The target is Cupin 2 conserved barrel domain protein.

Target sequence: MNIFDLRDLSENEEIIKILAENENIKIEKIISTGQITDWQVSEKNEFVILIQGEAEIEFFEKKNLKKNEKIIENKSRTKNKKLKLLKGDTVLINRMEKHRVSYTSKSPCCIWVCIFFD

Starting nanobody, numbered sequentially along the chain: AVQLQASGGGFVQPGGSLRLSCAASGFSVSVYAMGWFRQAPGKEREFVSAISWFKGKTYYADSVKGRFTISRDNSKNTVYLQMNSLRAEDTATYYCARFGRYVRWSDFSPSAVDVWGQGTQVTVSS

The structures here were computed rather than measured, so every effect on binding is a prediction.

## Variant 1: F54W

F54W, in the binder's CDR2, scored above the starting design. The phenylalanine had rested against target I25, K26, K44 and F116, and tryptophan kept those partners while reaching N24 as well. The larger ring probably covered this patch of nonpolar groups and lysine stems more fully. Elsewhere, binder R104 picked up target V41 and binder Y32 left target I16. This variant became the working design.

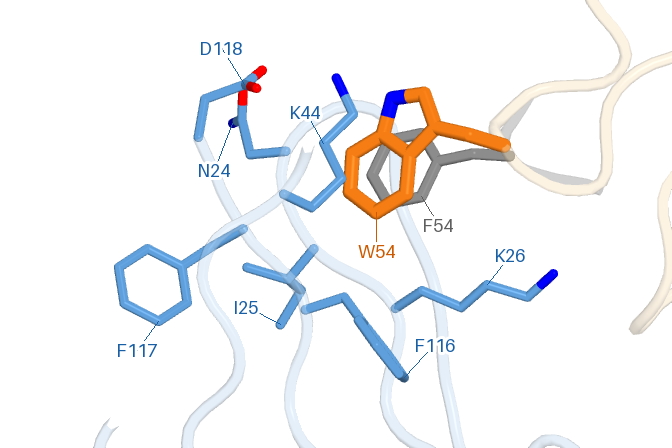
F54W near target N24, I25, K26, K44 and F116, with the old side chain in gray, the new one in orange and target residues in blue. Here and below, any dashes link polar atoms that lie close in one sampled model; the discussion ignores those that don't recur across predictions.

## Variant 2: R101E+Y102L

The CDR3 pair R101E+Y102L was predicted to impair binding severely. R101 had lain against target I16 and formed a salt bridge with E28, while Y102 had touched target Q40, V41, S42 and F116 and hydrogen-bonded to E46. The variant could not be placed reliably on the target. Charge repulsion from E28 and loss of the aromatic ring were both plausible causes.

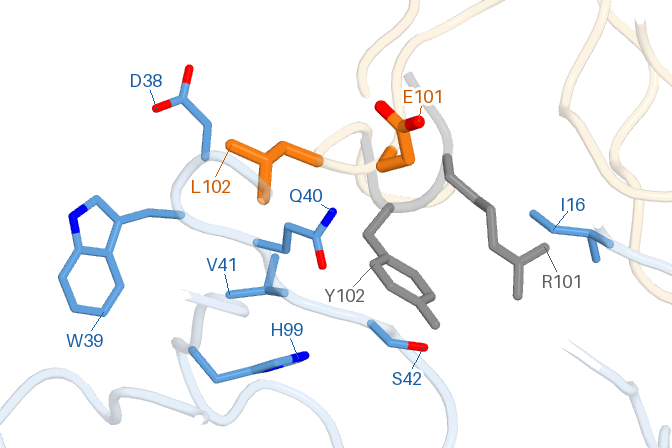
R101E+Y102L laid onto the earlier design's pose, near target I16, Q40, V41 and S42.

## Variant 3: G100V

G100V, in CDR3, scored level with the working design and was not kept. Neither glycine nor valine made a lasting contact with the target. Nearby, binder Y102 lost target V41 and its hydrogen bond to E46, binder W105 lost a backbone hydrogen bond to target E43, and binder R104 gained contact with E43. These shifts apparently had little net effect.

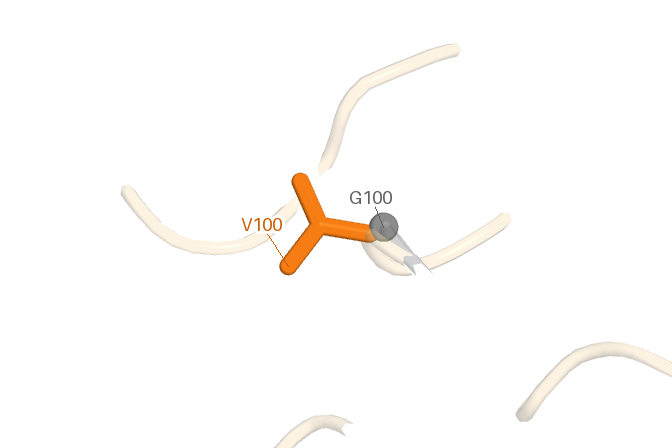
G100V, with no target residue close enough to be drawn.

## Variant 4: V31I

With V31I in CDR1, the binder scored far below the working design. Valine had sat against I16 and I18 on a target strand, and the isoleucine variant gave no dependable pose. Isoleucine is also hydrophobic and only one carbon larger, so a snug fit with no spare room seemed the likeliest explanation.

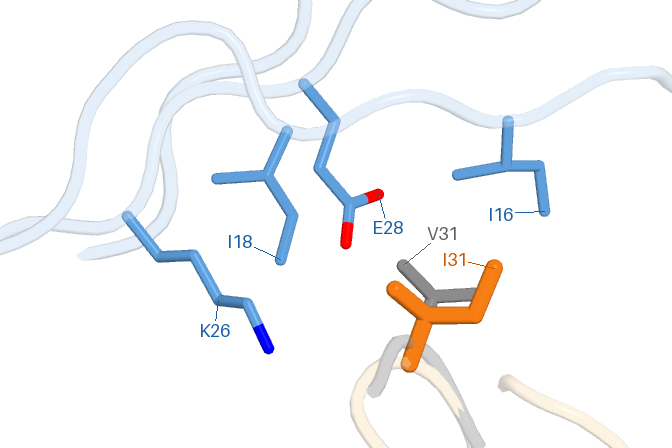
V31I beside target I16, I18, K26 and E28.

## Variant 5: R101V

R101V, in CDR3, was predicted to impair binding sharply, and left the binder's placement uncertain. Arginine had offered a long aliphatic stem to target I16 and a positive tip to E28, whereas valine has neither the reach nor the charge. Losing the arginine thus appeared damaging enough by itself, even without a repelling glutamate in its place.

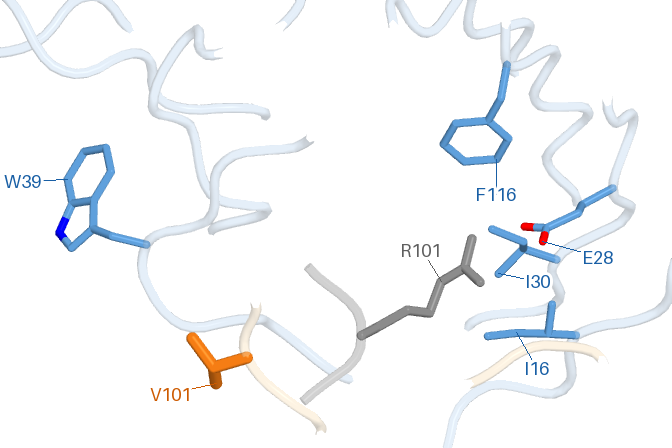
R101V laid onto the earlier design's pose, near target I16, E28 and I30.

## Variant 6: W54F+R104P

W54F+R104P, spanning CDR2 and CDR3, scored below the working design. Phenylalanine gave up target N24, and proline lost the arginine's contact with target V41 without finding another. Binder Y102 also came away from target V41, S42 and E46, although binder K55 gained a salt bridge to target D118. Undoing the first mutation probably accounted for some of the decline, leaving proline's share unclear.

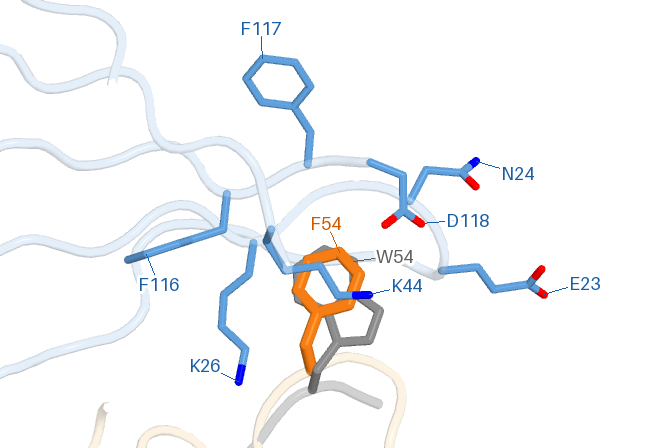
W54F among target N24, K26, K44, F116 and D118.

## Variant 7: G100V+R104L

Together, G100V+R104L in CDR3 were predicted to improve binding. Where arginine had touched only target V41, leucine lay against V41, E43 and M96, a loop surface whose nonpolar atoms should suit a compact hydrophobic side chain. V100 still had no steady partner, and the contacts that binder Y102 and W105 had lost with G100V alone were lost again. Since that mutation had been neutral by itself, leucine was the likely source of the gain. Both mutations entered the working design.

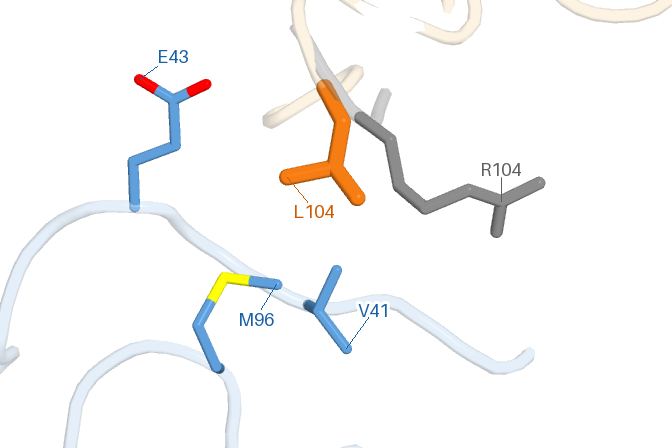
R104L with target V41, E43 and M96.

## Variant 8: W54A+W105K

W54A+W105K, in CDR2 and CDR3, scored far below the new working design. Alanine retained only target K44, giving up N24, I25, K26 and F116, and neighboring binder W53 lost K44. Lysine at 105 settled against target E43, which the tryptophan had merely grazed. The contacts pointed to the missing ring at 54, though the two mutations were not tested separately.

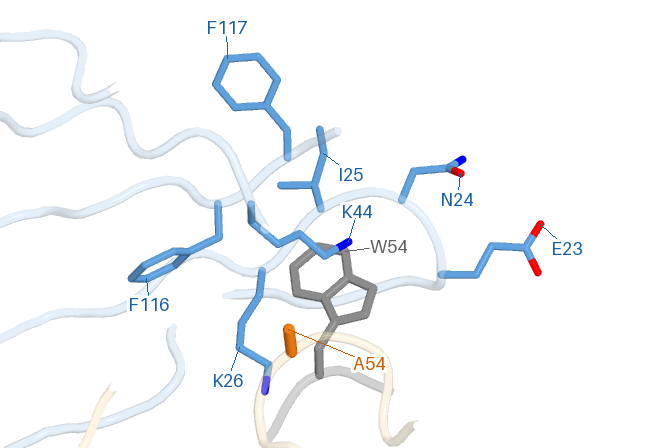
W54A facing target N24, I25, K26, K44 and F116.

## Variant 9: S30R+R98S

The combination S30R+R98S, in CDR1 and CDR3, was predicted to impair binding greatly. S30 had made a backbone hydrogen bond to target K26, and R98 a salt bridge with target E13. Serine at 98 could not replace that ion pair, and a bulky cation at 30 may have been unwelcome near K26. With no trustworthy model of the complex, both explanations remained conjecture.

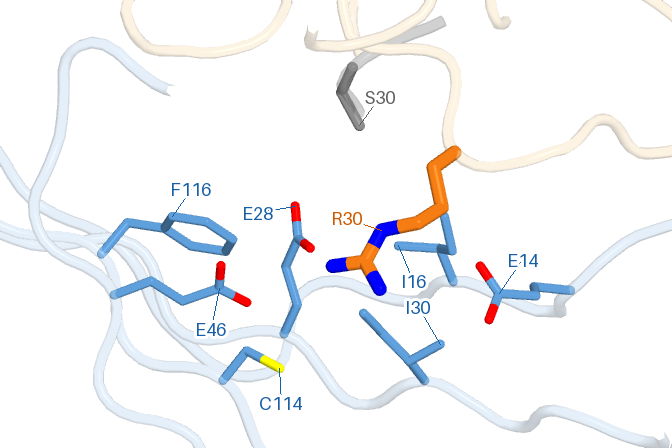
S30R laid onto the earlier design's pose, with target residues including E14, I16, E28 and I30.

## Variant 10: S30Q+W105P

S30Q+W105P, again in CDR1 and CDR3, scored above the working design and replaced it. Glutamine traded the backbone hydrogen bond to target K26 for packing against I18, and proline rested on target E43 more fully than tryptophan had. Binder W53 stopped packing against target K26, and binder Y102 left target Q40. Glutamine's longer reach or a proline-stiffened loop could have helped, but neither mutation could be credited alone.

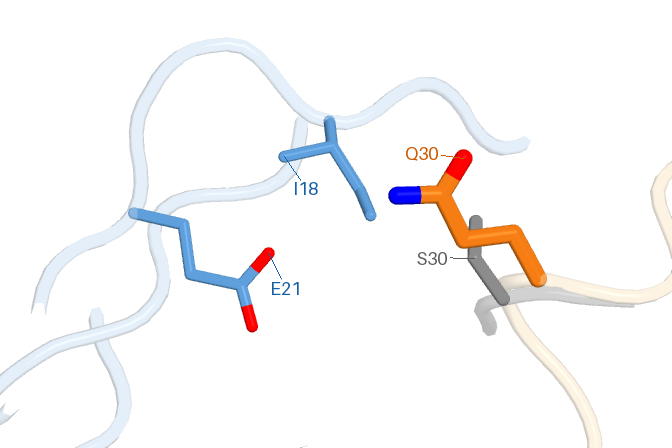
S30Q next to target I18 and E21.

## Variant 11: W54T

On its own, W54T in CDR2 was predicted to impair binding. Threonine touched target E43 and K44 but no longer reached I25, K26 or F116. Binder P105 also lost target E43, while binder Y102 regained target Q40. This single mutation supported the idea that a small polar side chain could not stand in for a broad ring on the target's strands.

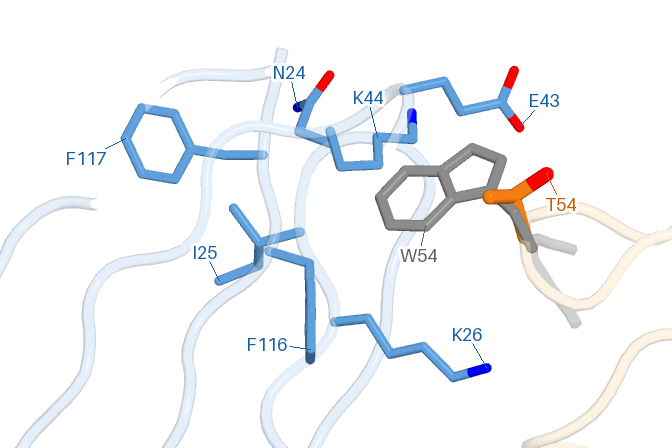
W54T near target I25, K26, E43, K44 and F116.

## Variant 12: W53I+Y102V

W53I+Y102V, which exchanged aromatics in CDR2 and CDR3 for branched aliphatics, scored far below the working design. Isoleucine preserved the backbone hydrogen bond to target K26 but lost K44 and F116. Valine lay against target Q40, V41 and S42, without the tyrosine's hydrogen bond to E28 or its contact with F116. Binder W54 also slipped off target I25. Thinner aromatic packing around F116 was a plausible shared cause.

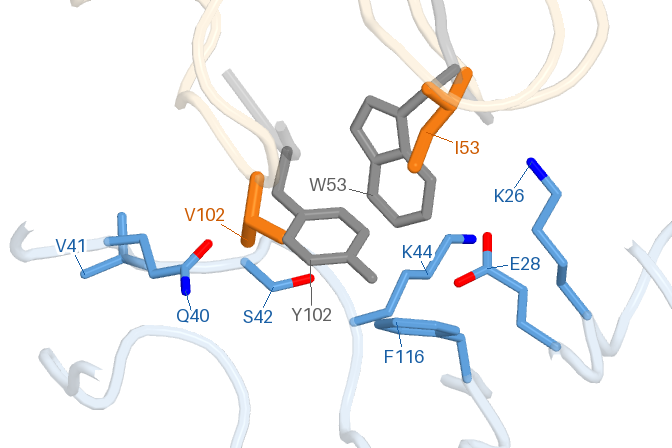
W53I+Y102V with target K26, E28, Q40, V41, S42, K44 and F116.

## Variant 13: W54F+L104T

Pairing CDR2 and CDR3 mutations in W54F+L104T was predicted to impair binding heavily. Phenylalanine kept the tryptophan's partners, target I25, K26, K44 and F116, whereas threonine held target E43 but lost V41 and M96. Renewed contacts of binder W53 with target K26 and binder Y102 with target Q40 did not compensate. Lost hydrophobic contact at 104 probably added to the cost of a smaller ring at 54.

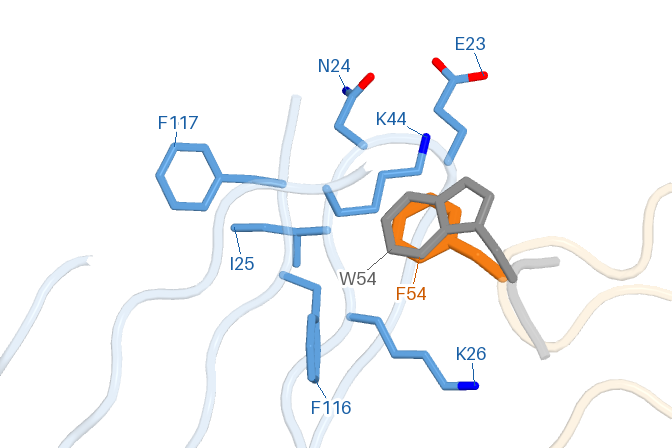
W54F against target I25, K26, K44 and F116.

## Variant 14: W54S+L104Y

At the same two positions, W54S+L104Y scored far below the working design. Serine only brushed target E43 and K44, leaving I25, K26 and F116, and binder W53 lost K44. Tyrosine reached target M96 but not V41 or E43, so its extra bulk did not reproduce leucine's fit. Either loss of packing could have contributed.

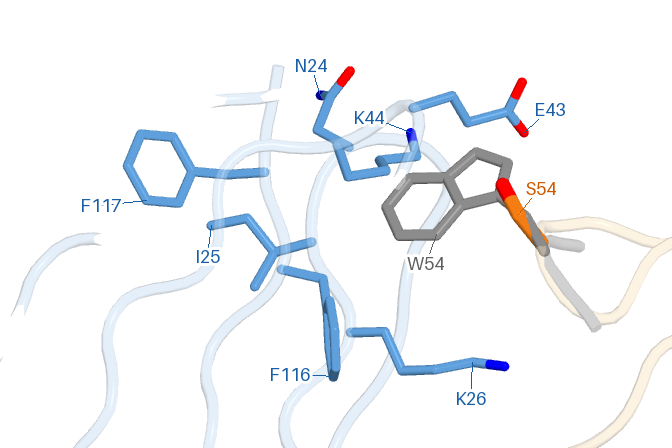
W54S near target I25, K26, E43, K44 and F116.

## Variant 15: K55G

K55G, in CDR2, left predicted binding essentially unchanged and was not carried forward. Lysine had formed a salt bridge with target E21, hydrogen-bonded to the backbone of N22 and I25, and leaned on E23. Glycine did none of this, although binder W53 regained packing with target K26 and binder Y102 with target Q40. The contacts did not readily explain the tolerance, though polar interactions often yield little once the cost of shedding water is paid.

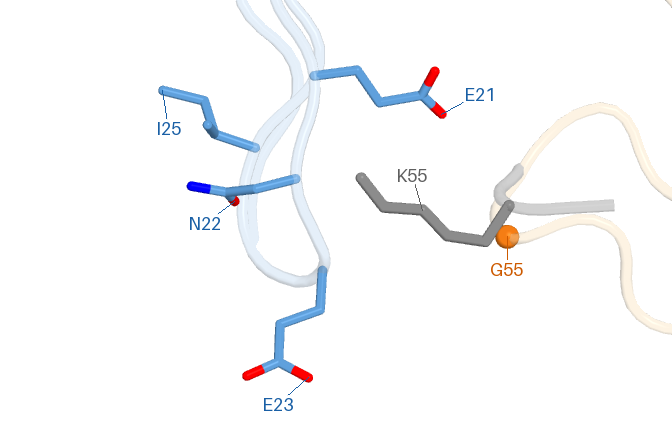
K55G beside target E21, N22, E23 and I25.

## Variant 16: W54E+P105H

W54E+P105H, in CDR2 and CDR3, was predicted to impair binding severely. Glutamate formed a salt bridge with target K44, but it lost I25, K26 and F116 and brought its negative charge close to E43. Histidine replaced proline's packing on E43 with a hydrogen bond, and binder W53 and Y102 again picked up target K26 and Q40, respectively. The new polar contacts apparently could not offset the lost packing and the likely repulsion.

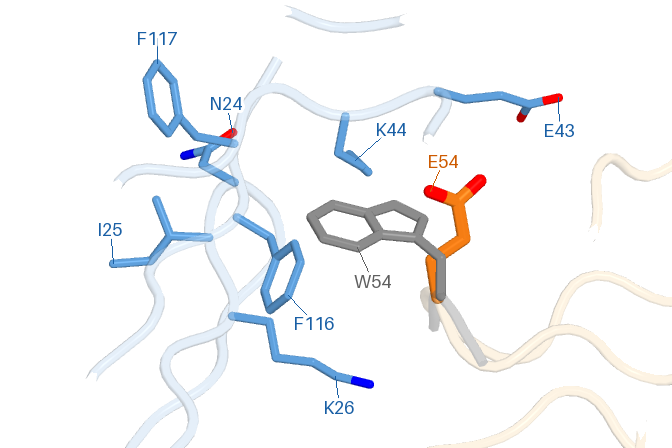
W54E among target I25, K26, E43, K44 and F116.

## What the predictions favored

The best design was variant 10, which carried S30Q+F54W+G100V+R104L+W105P. It scored far above the starting design, and its interface was modeled with confidence.

Its sequence: AVQLQASGGGFVQPGGSLRLSCAASGFSVQVYAMGWFRQAPGKEREFVSAISWWKGKTYYADSVKGRFTISRDNSKNTVYLQMNSLRAEDTATYYCARFVRYVLPSDFSPSAVDVWGQGTQVTVSS

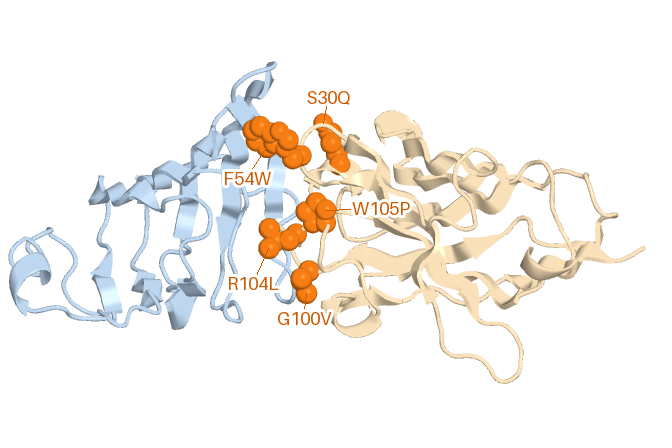
The whole final complex, with the target in pale blue, the binder in pale orange and side chains that differ from the start as orange spheres.

The predictions favored aromatic cover around target F116, supplied by binder W53, W54 and Y102. The evidence was clearest at 54, where tryptophan also met target I25, K26 and K44 and scored above both phenylalanine and threonine. W53 and Y102 were changed only in double mutants, so their individual importance was less certain.

On the target's strands, the preferred binder residues were valine at 31, against I16 and I18, and arginine at 101, spanning I16 and E28. At binder position 104, leucine best suited the patch formed by target V41, E43 and M96. Binder Q30 and P105 were favored as a pair, and the salt bridge from binder R98 to target E13 looked worth preserving, although it was never tested alone. Binder positions 55 and 100 tolerated the substitutions tried.

The models argued against small or acidic residues at 54, removing the arginine at 101, and enlarging V31 even to isoleucine. Overall they favored a binder that kept its aromatic and hydrophobic packing intact, with a positive charge held against target E28.